Nanobody substitutions against a Rhodococcus DUF7572 protein

The target is a DUF7572 domain-containing protein from an unclassified Rhodococcus, possibly just one domain of it: MPTATLIEESMSWWQPGTNLYRLSKPLDGHEWIAISVPQNAYDSDATVHPSTAYGASVADHDGNGLVPLRRYPDLTHAETLLAIGYEVTDGTYS

The starting nanobody, numbered sequentially along its chain: QVQLQESGGGLVQPGGSLRLSCAASGDISDALLEGWYRQSPGKQRELVATIIENGNKYHVYSVKGRFTISRENAKNAWYLQMNSLKPEDTGVYYCHAVPNIYSSSWGQGTQVTVSS

Predicted complex (target, then binder):
């Protein structure tokens, strides 16, 4: 099962609750993704966006950098990774 | 809209076991995932365990090896077997289902108290 490694937690230049992950197998061609989970926990969606290794936004080939690769209602970061087919590693990453 | 009903909570001594059950009001065999959350006094609600459509499971580190999520599709139900219970496991446990990418449902919660 492919793995996802936490690179940066709570990136301040994204919306609150956004973590950066490196994927052992690219998702839709992206080795790096940002997963956003709203901190207020109201009926808000978890979203998966492509990212650079440094957490910058990546536009798709049509210039649409704000469209998520995936969207799910009421998931945590761990559940979102599981839903997109990745095992969460327990490793610490600085 | 799917409605969820928890059962199986209660008072138990440390080291004891409980089995929580969640029954859904409709067919959820195609759901993206089902799960269990808990909320301890003074803390935010947190994920405990989840199971996805293909049967893969995730348990948070603090319960791994002690708690086991399982699903019985024929009954539209899923369970949390809680072994080796500790006082820090005390809280209100909620079942959660995501039937599709547009909606989610929560139970009303069941109290679990681990105290000597």
């Amino acid at each position: 099962m492919p793995t996802a490694t936490l690179i940066e937690e709570s990136m301040s230049w994204w919306q609150p609750g956004t973590n950066l992950y490196r994927l052992s197998k690219p998702l839709d061609g992206h080795e790096w993704i940002a997963i956003s989970v709203p901190q207020n926990a109201y009926d808000s969606d978890a979203t998966v966006h492509p990212s650079t290794a440094y957490g910058a936004s990546v536009a798709d080939h049509d210039g649409n950098g704000l469209v998520p690769l995936r969207r799910y209602p009421d998931l945590t970061h761990a559940e979102t990774l599981l839903a997109i087919g990745y095992e969460v590693t327990d490793g610490t990453y600085s | 809209q799917v409605q969820l009903q928890e059962s199986g909570g209660g008072l138990v001594q440390p080291g004891g076991s409980l089995r929580l059950s969640c029954a859904a009001s409709g067919d959820i065999s195609d759901a993206l995932l089902e799960g269990w959350y808990r909320q301890s006094p003074g803390k935010q609600r947190e994920l405990v365990a989840t199971i996805i459509e293909n049967g893969n499971k995730y348990h948070v580190y603090s319960v791994k090896g002690r708690f086991t999520i399982s699903r019985e599709n024929a009954k539209n139900a899923w369970y949390l077997q809680m072994n080796s219970l500790k006082p820090e496991d005390t809280g209100v446990y909620y079942c959660h289902a995501v039937p599709n990418i547009y909606s989610s449902s929560w139970g009303q919660g069941t109290q679990v108290t681990v105290s000597s």

Nothing here was measured in a lab, so every structure and every outcome is a computed prediction.

What happens when the nanobody takes L33Y and I52R? Predicted affinity falls sharply, and the starting sequence remains the working design. In CDR1, L33 lies against target L75 and E79, while I52 in CDR2 meets target L82. The variant has no reliable placement, but bulkier, more polar side chains may fit these close contacts poorly.

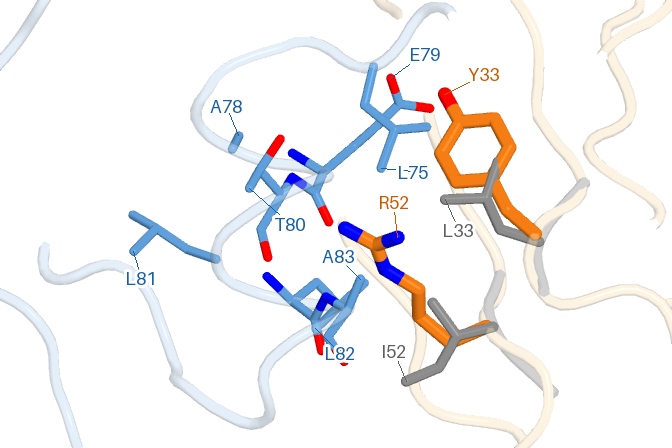
I52R and L33Y laid onto the earlier pose near target L75, E79 and L82, with old side chains gray, new ones orange and target residues blue. Throughout, dashed lines are the polar contacts of just the one model drawn; only those that persist from model to model count as bonds in the text.

How do L32F and Y58F fare? The pair ranks far lower and is dropped. Binder L32 in CDR1 rests on target Y72, and Y58 in CDR2 on target A78. One substitution adds a ring and the other removes a hydroxyl, but without a trustworthy pose neither can be singled out.

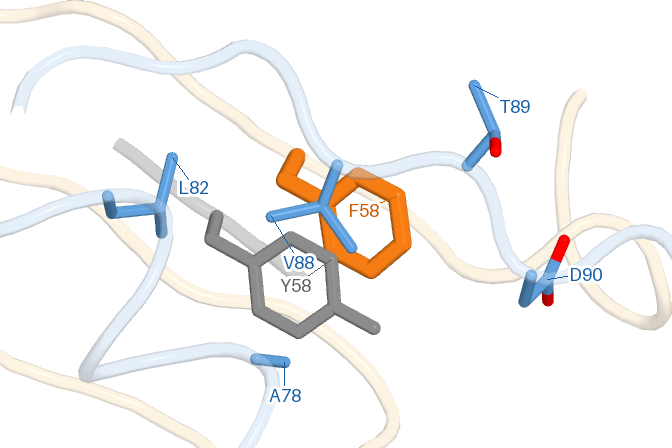
Y58F beside target A78, L82 and V88.

What about N56R with V98L? Predicted binding is reduced, so neither stays. Binder N56 in CDR2 only grazes target M1 and L82, whereas V98 in CDR3 sits on target P73. Both side chains grow and one gains a charge, though the uncertain pose leaves the cause open.

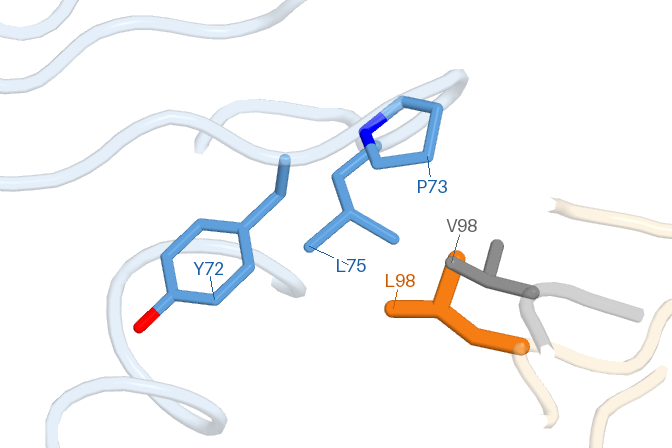
V98L with target Y72, P73 and L75.

Does V98L behave differently alongside I52T and S103R? This round is predicted to be very damaging, and it is discarded without a dependable pose. Besides altering the contact with target P73, it puts arginine where CDR3's S103 skims that proline. Threonine brings a hydroxyl to the contact with target L82, which plausibly prefers a hydrocarbon partner.

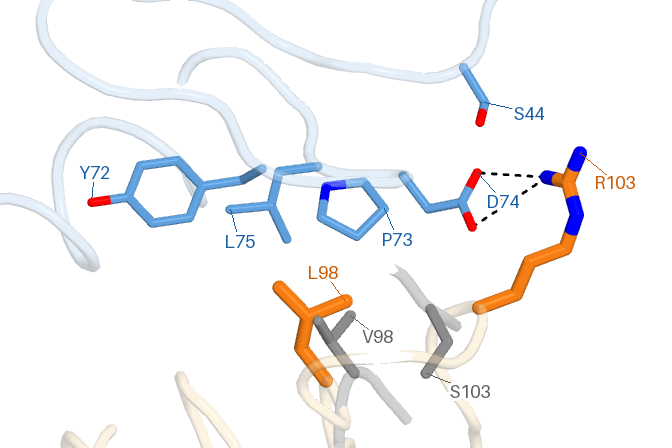
V98L and S103R near target Y72, P73 and D74.

What comes of Y58N and Y102H? The variant ranks much lower, leaving the working design as it was. Asparagine replaces the ring covering target A78 with a small polar group, and histidine replaces a CDR3 tyrosine that hardly reaches target P73. Lost nonpolar surface could be responsible, but no convincing pose shows it.

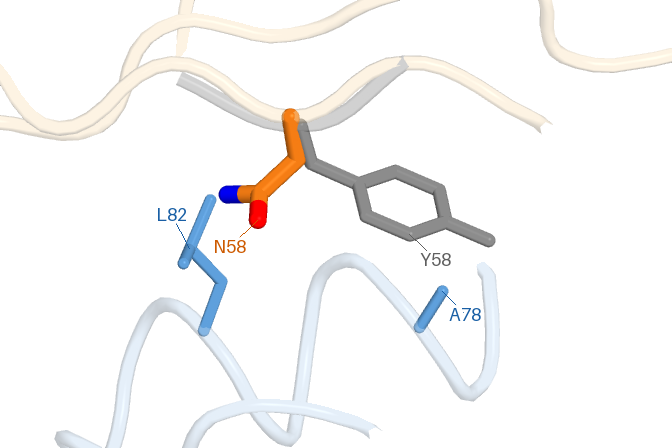
Y58N laid onto the earlier pose beside target A78 and L82.

What do L32I and I52V do? Predicted affinity rises, and both enter the working design. Binder I32 still meets target Y72, and V52 still meets target L82. With the partners unchanged, the gain may reflect a better fit of these compact, branched hydrocarbons, although their separate effects are unknown.

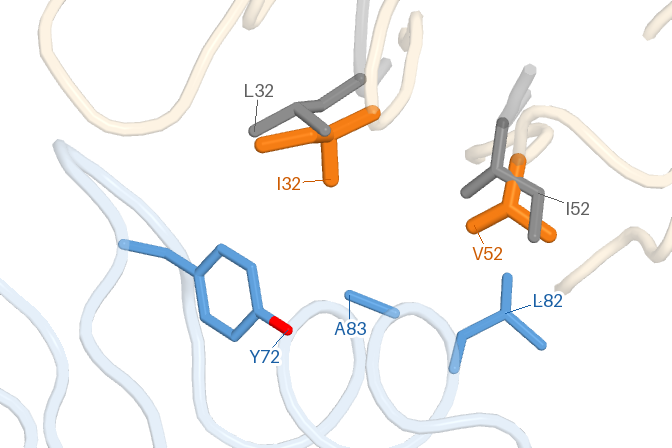
I52V and L32I with target Y72, L82 and A83.

How does CDR2 respond to N56V and K57T? The pair is predicted to be advantageous and is carried forward. Binder V56 lies against target M1, as N56 does in the working design, while T57 gives up the lysine's faint touch on target L82. Neighbouring binder Y58 now reaches L82, so the benefit may come indirectly from the way the loop settles.

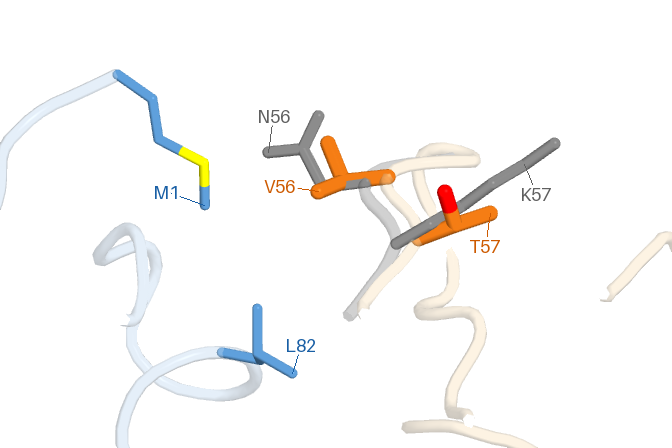
N56V and K57T near target M1 and L82.

What is the effect of V98L with I101E in CDR3? Predicted binding is essentially unchanged, and the pair is not adopted. Binder L98 extends from target P73 to Y72 and L75, and E101 keeps the isoleucine's contact with Y72. Binder I32 gains target A83, but H96 loses target D74, so gains and losses may cancel. Leucine at 98 can evidently be tolerated in this setting.

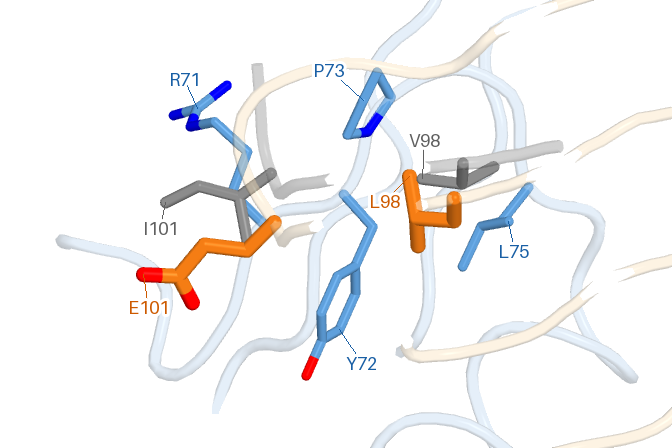
V98L and I101E with target R71, Y72, P73 and L75.

Where do Y102F and S104L lead? Predicted affinity drops steeply, and both are set aside. Binder Y102 is marginal to the interface, but S104 in CDR3 nestles against target D74 and hydrogen-bonds to it. Leucine's side chain cannot make that bond, a plausible cost, though the variant's placement is unresolved.

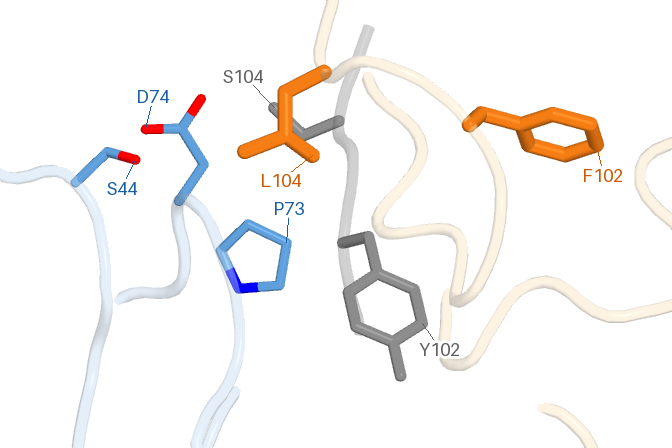
S104L and Y102F laid onto the earlier pose near target P73 and D74.

And I32M with S104T? This pair ranks far lower and is left behind, with no credible pose. Threonine keeps a hydroxyl for target D74 but adds a methyl, while methionine puts a flexible chain where isoleucine meets target Y72. The D74 site may need serine's small size as well as its hydroxyl, or the methionine may be responsible.

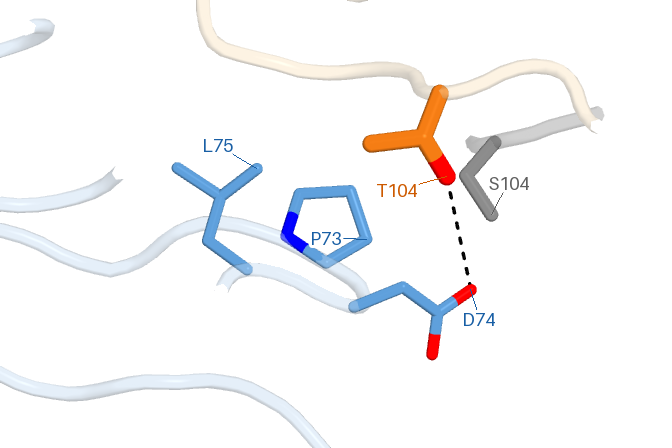
S104T beside target P73, D74 and L75.

What follows from N100Y and S103F? Predicted binding is greatly reduced, so the working design stands. Both original CDR3 residues merely brush target P73. Those light contacts do not explain the loss, and the new pose is uncertain, but two added rings might disturb the loop's shape.

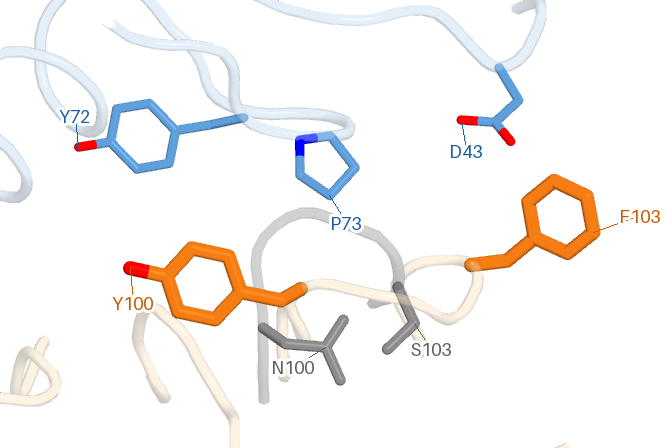
S103F and N100Y near target D43, Y72 and P73.

How do Y102L and S103V compare with the working design? They rank far below it and are not kept. Here too the original residues scarcely meet target P73, and the variant has no settled pose. Their importance may lie in supporting CDR3 itself.

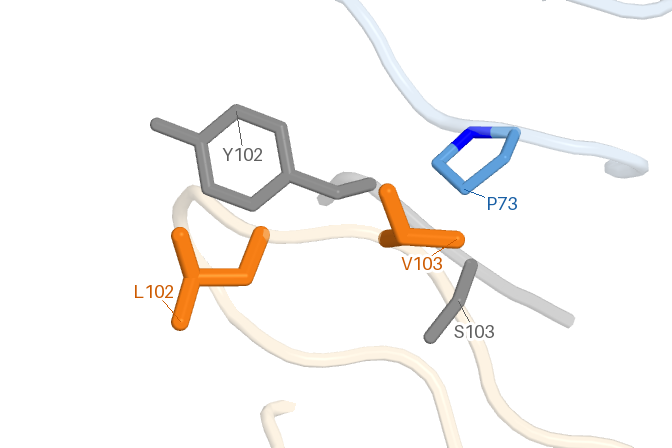
Y102L and S103V beside target P73.

What results from V52T, Y58E and Y102F? The trio is predicted to be severely damaging and is dropped. Binder V52 contacts target L82, Y58 by now spans target A78, L82 and V88, and Y102 lies at the fringe near target P73. No pose is reliable, but a hydroxyl and a negative charge probably suit the hydrophobic patch around L82 poorly.

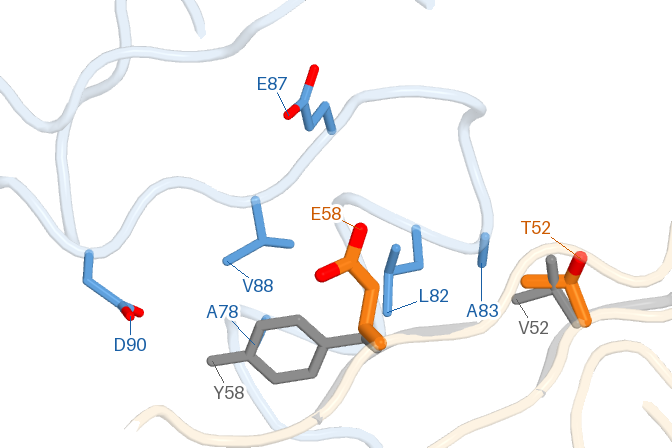
Y58E and V52T laid onto the earlier pose near target A78, L82 and V88.

What happens with V52A, Y58F and N100G? Predicted affinity falls a long way, and none is retained. Binder F58 keeps the tyrosine's three partners and G100 stays peripheral, but A52 hardly reaches target L82. Binder V56 picks up L82, while T50 loses it and framework Y37 loses target T76. Alanine may be too short, though the other substitutions could contribute.

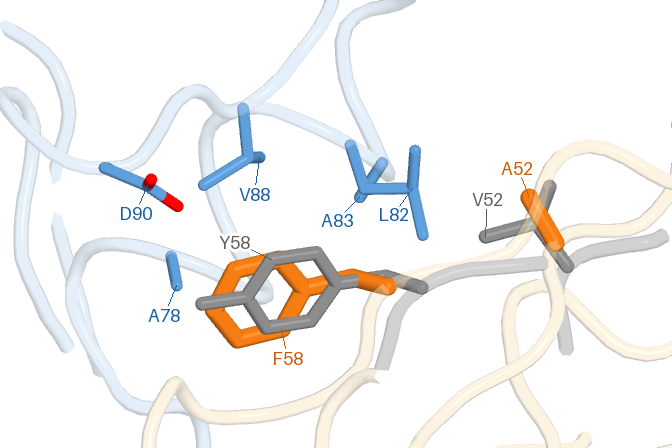
Y58F and V52A with target A78, L82, A83 and V88.

What about I32L and I101L? The variant ranks lower, so both isoleucines stay. Each leucine still meets target Y72, and binder L32 adds target A83. The contacts do not account for the decline, although a preference for isoleucine at 32 would agree with round six.

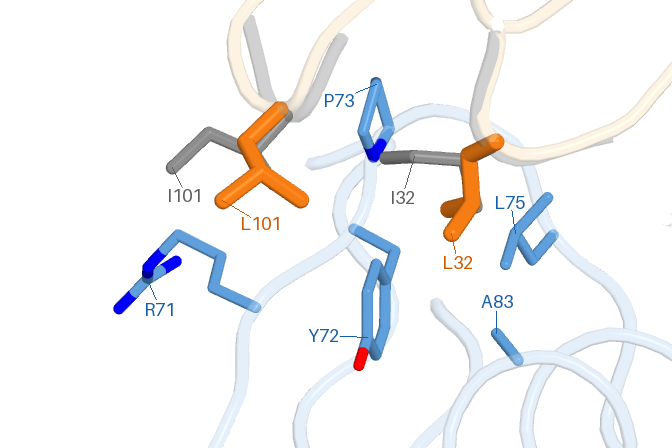
I32L and I101L near target Y72 and A83.

How does Y58L fare with I101E? Predicted binding is improved, and both join the working design. Binder L58 keeps target L82 and V88 and trades A78 for Y93, while E101 remains on target Y72. Binder T50 loses L82, but framework L47 and V60 gain Y93, and binder H59 forms a backbone hydrogen bond with target S94. The smaller, still hydrophobic leucine may make room for the target's C-terminal tail, though it is not tested alone.

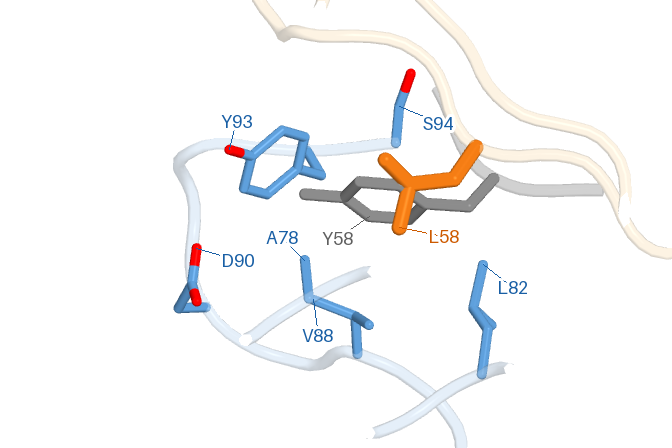
Y58L with target A78, L82, V88, Y93 and S94.

What do T50A, V56N and N100D bring? Predicted affinity rises, and all three are kept. Binder A50 in CDR2 loosens the threonine's contact with target E79, the restored N56 still meets target M1, and D100 only skims target P73. Binder Y37 and L47 lose target T76, and L58 loses target V88. These thinner contacts do not explain the gain, but valine at 56 appears dispensable.

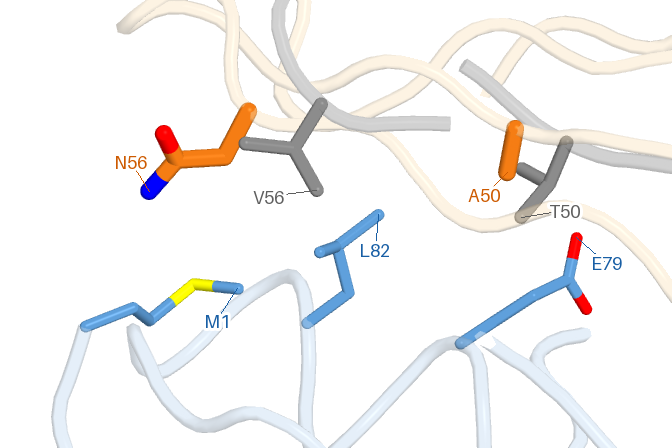
V56N and T50A near target M1, E79 and L82.

Which design ranks highest overall? The one from round seventeen ranks far above the start, with a confidently predicted interface. It carries L32I, T50A, I52V, K57T, Y58L, N100D and I101E: QVQLQESGGGLVQPGGSLRLSCAASGDISDAILEGWYRQSPGKQRELVAAIVENGNTLHVYSVKGRFTISRENAKNAWYLQMNSLKPEDTGVYYCHAVPDEYSSSWGQGTQVTVSS

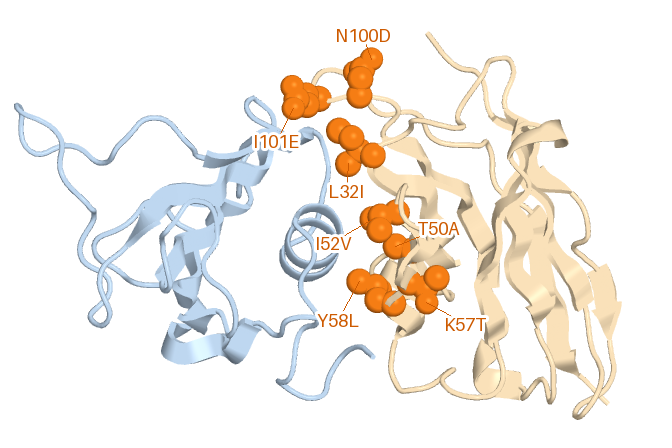
The final complex, with the target pale blue, the binder pale orange and side chains that differ from the start as orange spheres.

What does this target want from a binder? The predictions favor compact hydrophobic side chains along its helix: binder V52 on target L82, L58 on A78, L82 and Y93, and L33 on L75 and E79. Binder Y37 supplies a hydrogen bond to E79. Around the target's strand, they favor binder I32 on Y72, V98 on P73 and L75, and H96 and a small, hydrogen-bonding S104 on D74.

The target's tail extends the modelled interface. Binder L47 and V60 provide nonpolar surface for target Y93, binder K64 lies against target S94, and the backbones of binder H59 and Y61 hydrogen-bond to target S94 and T92, respectively.

The predictions argue against polar or very small residues at binder position 52, asparagine or glutamate at 58, anything larger than serine at 104, and replacing Y102 or S103, however lightly they touch the target. Because substitutions always came in groups, each of these preferences is an inference.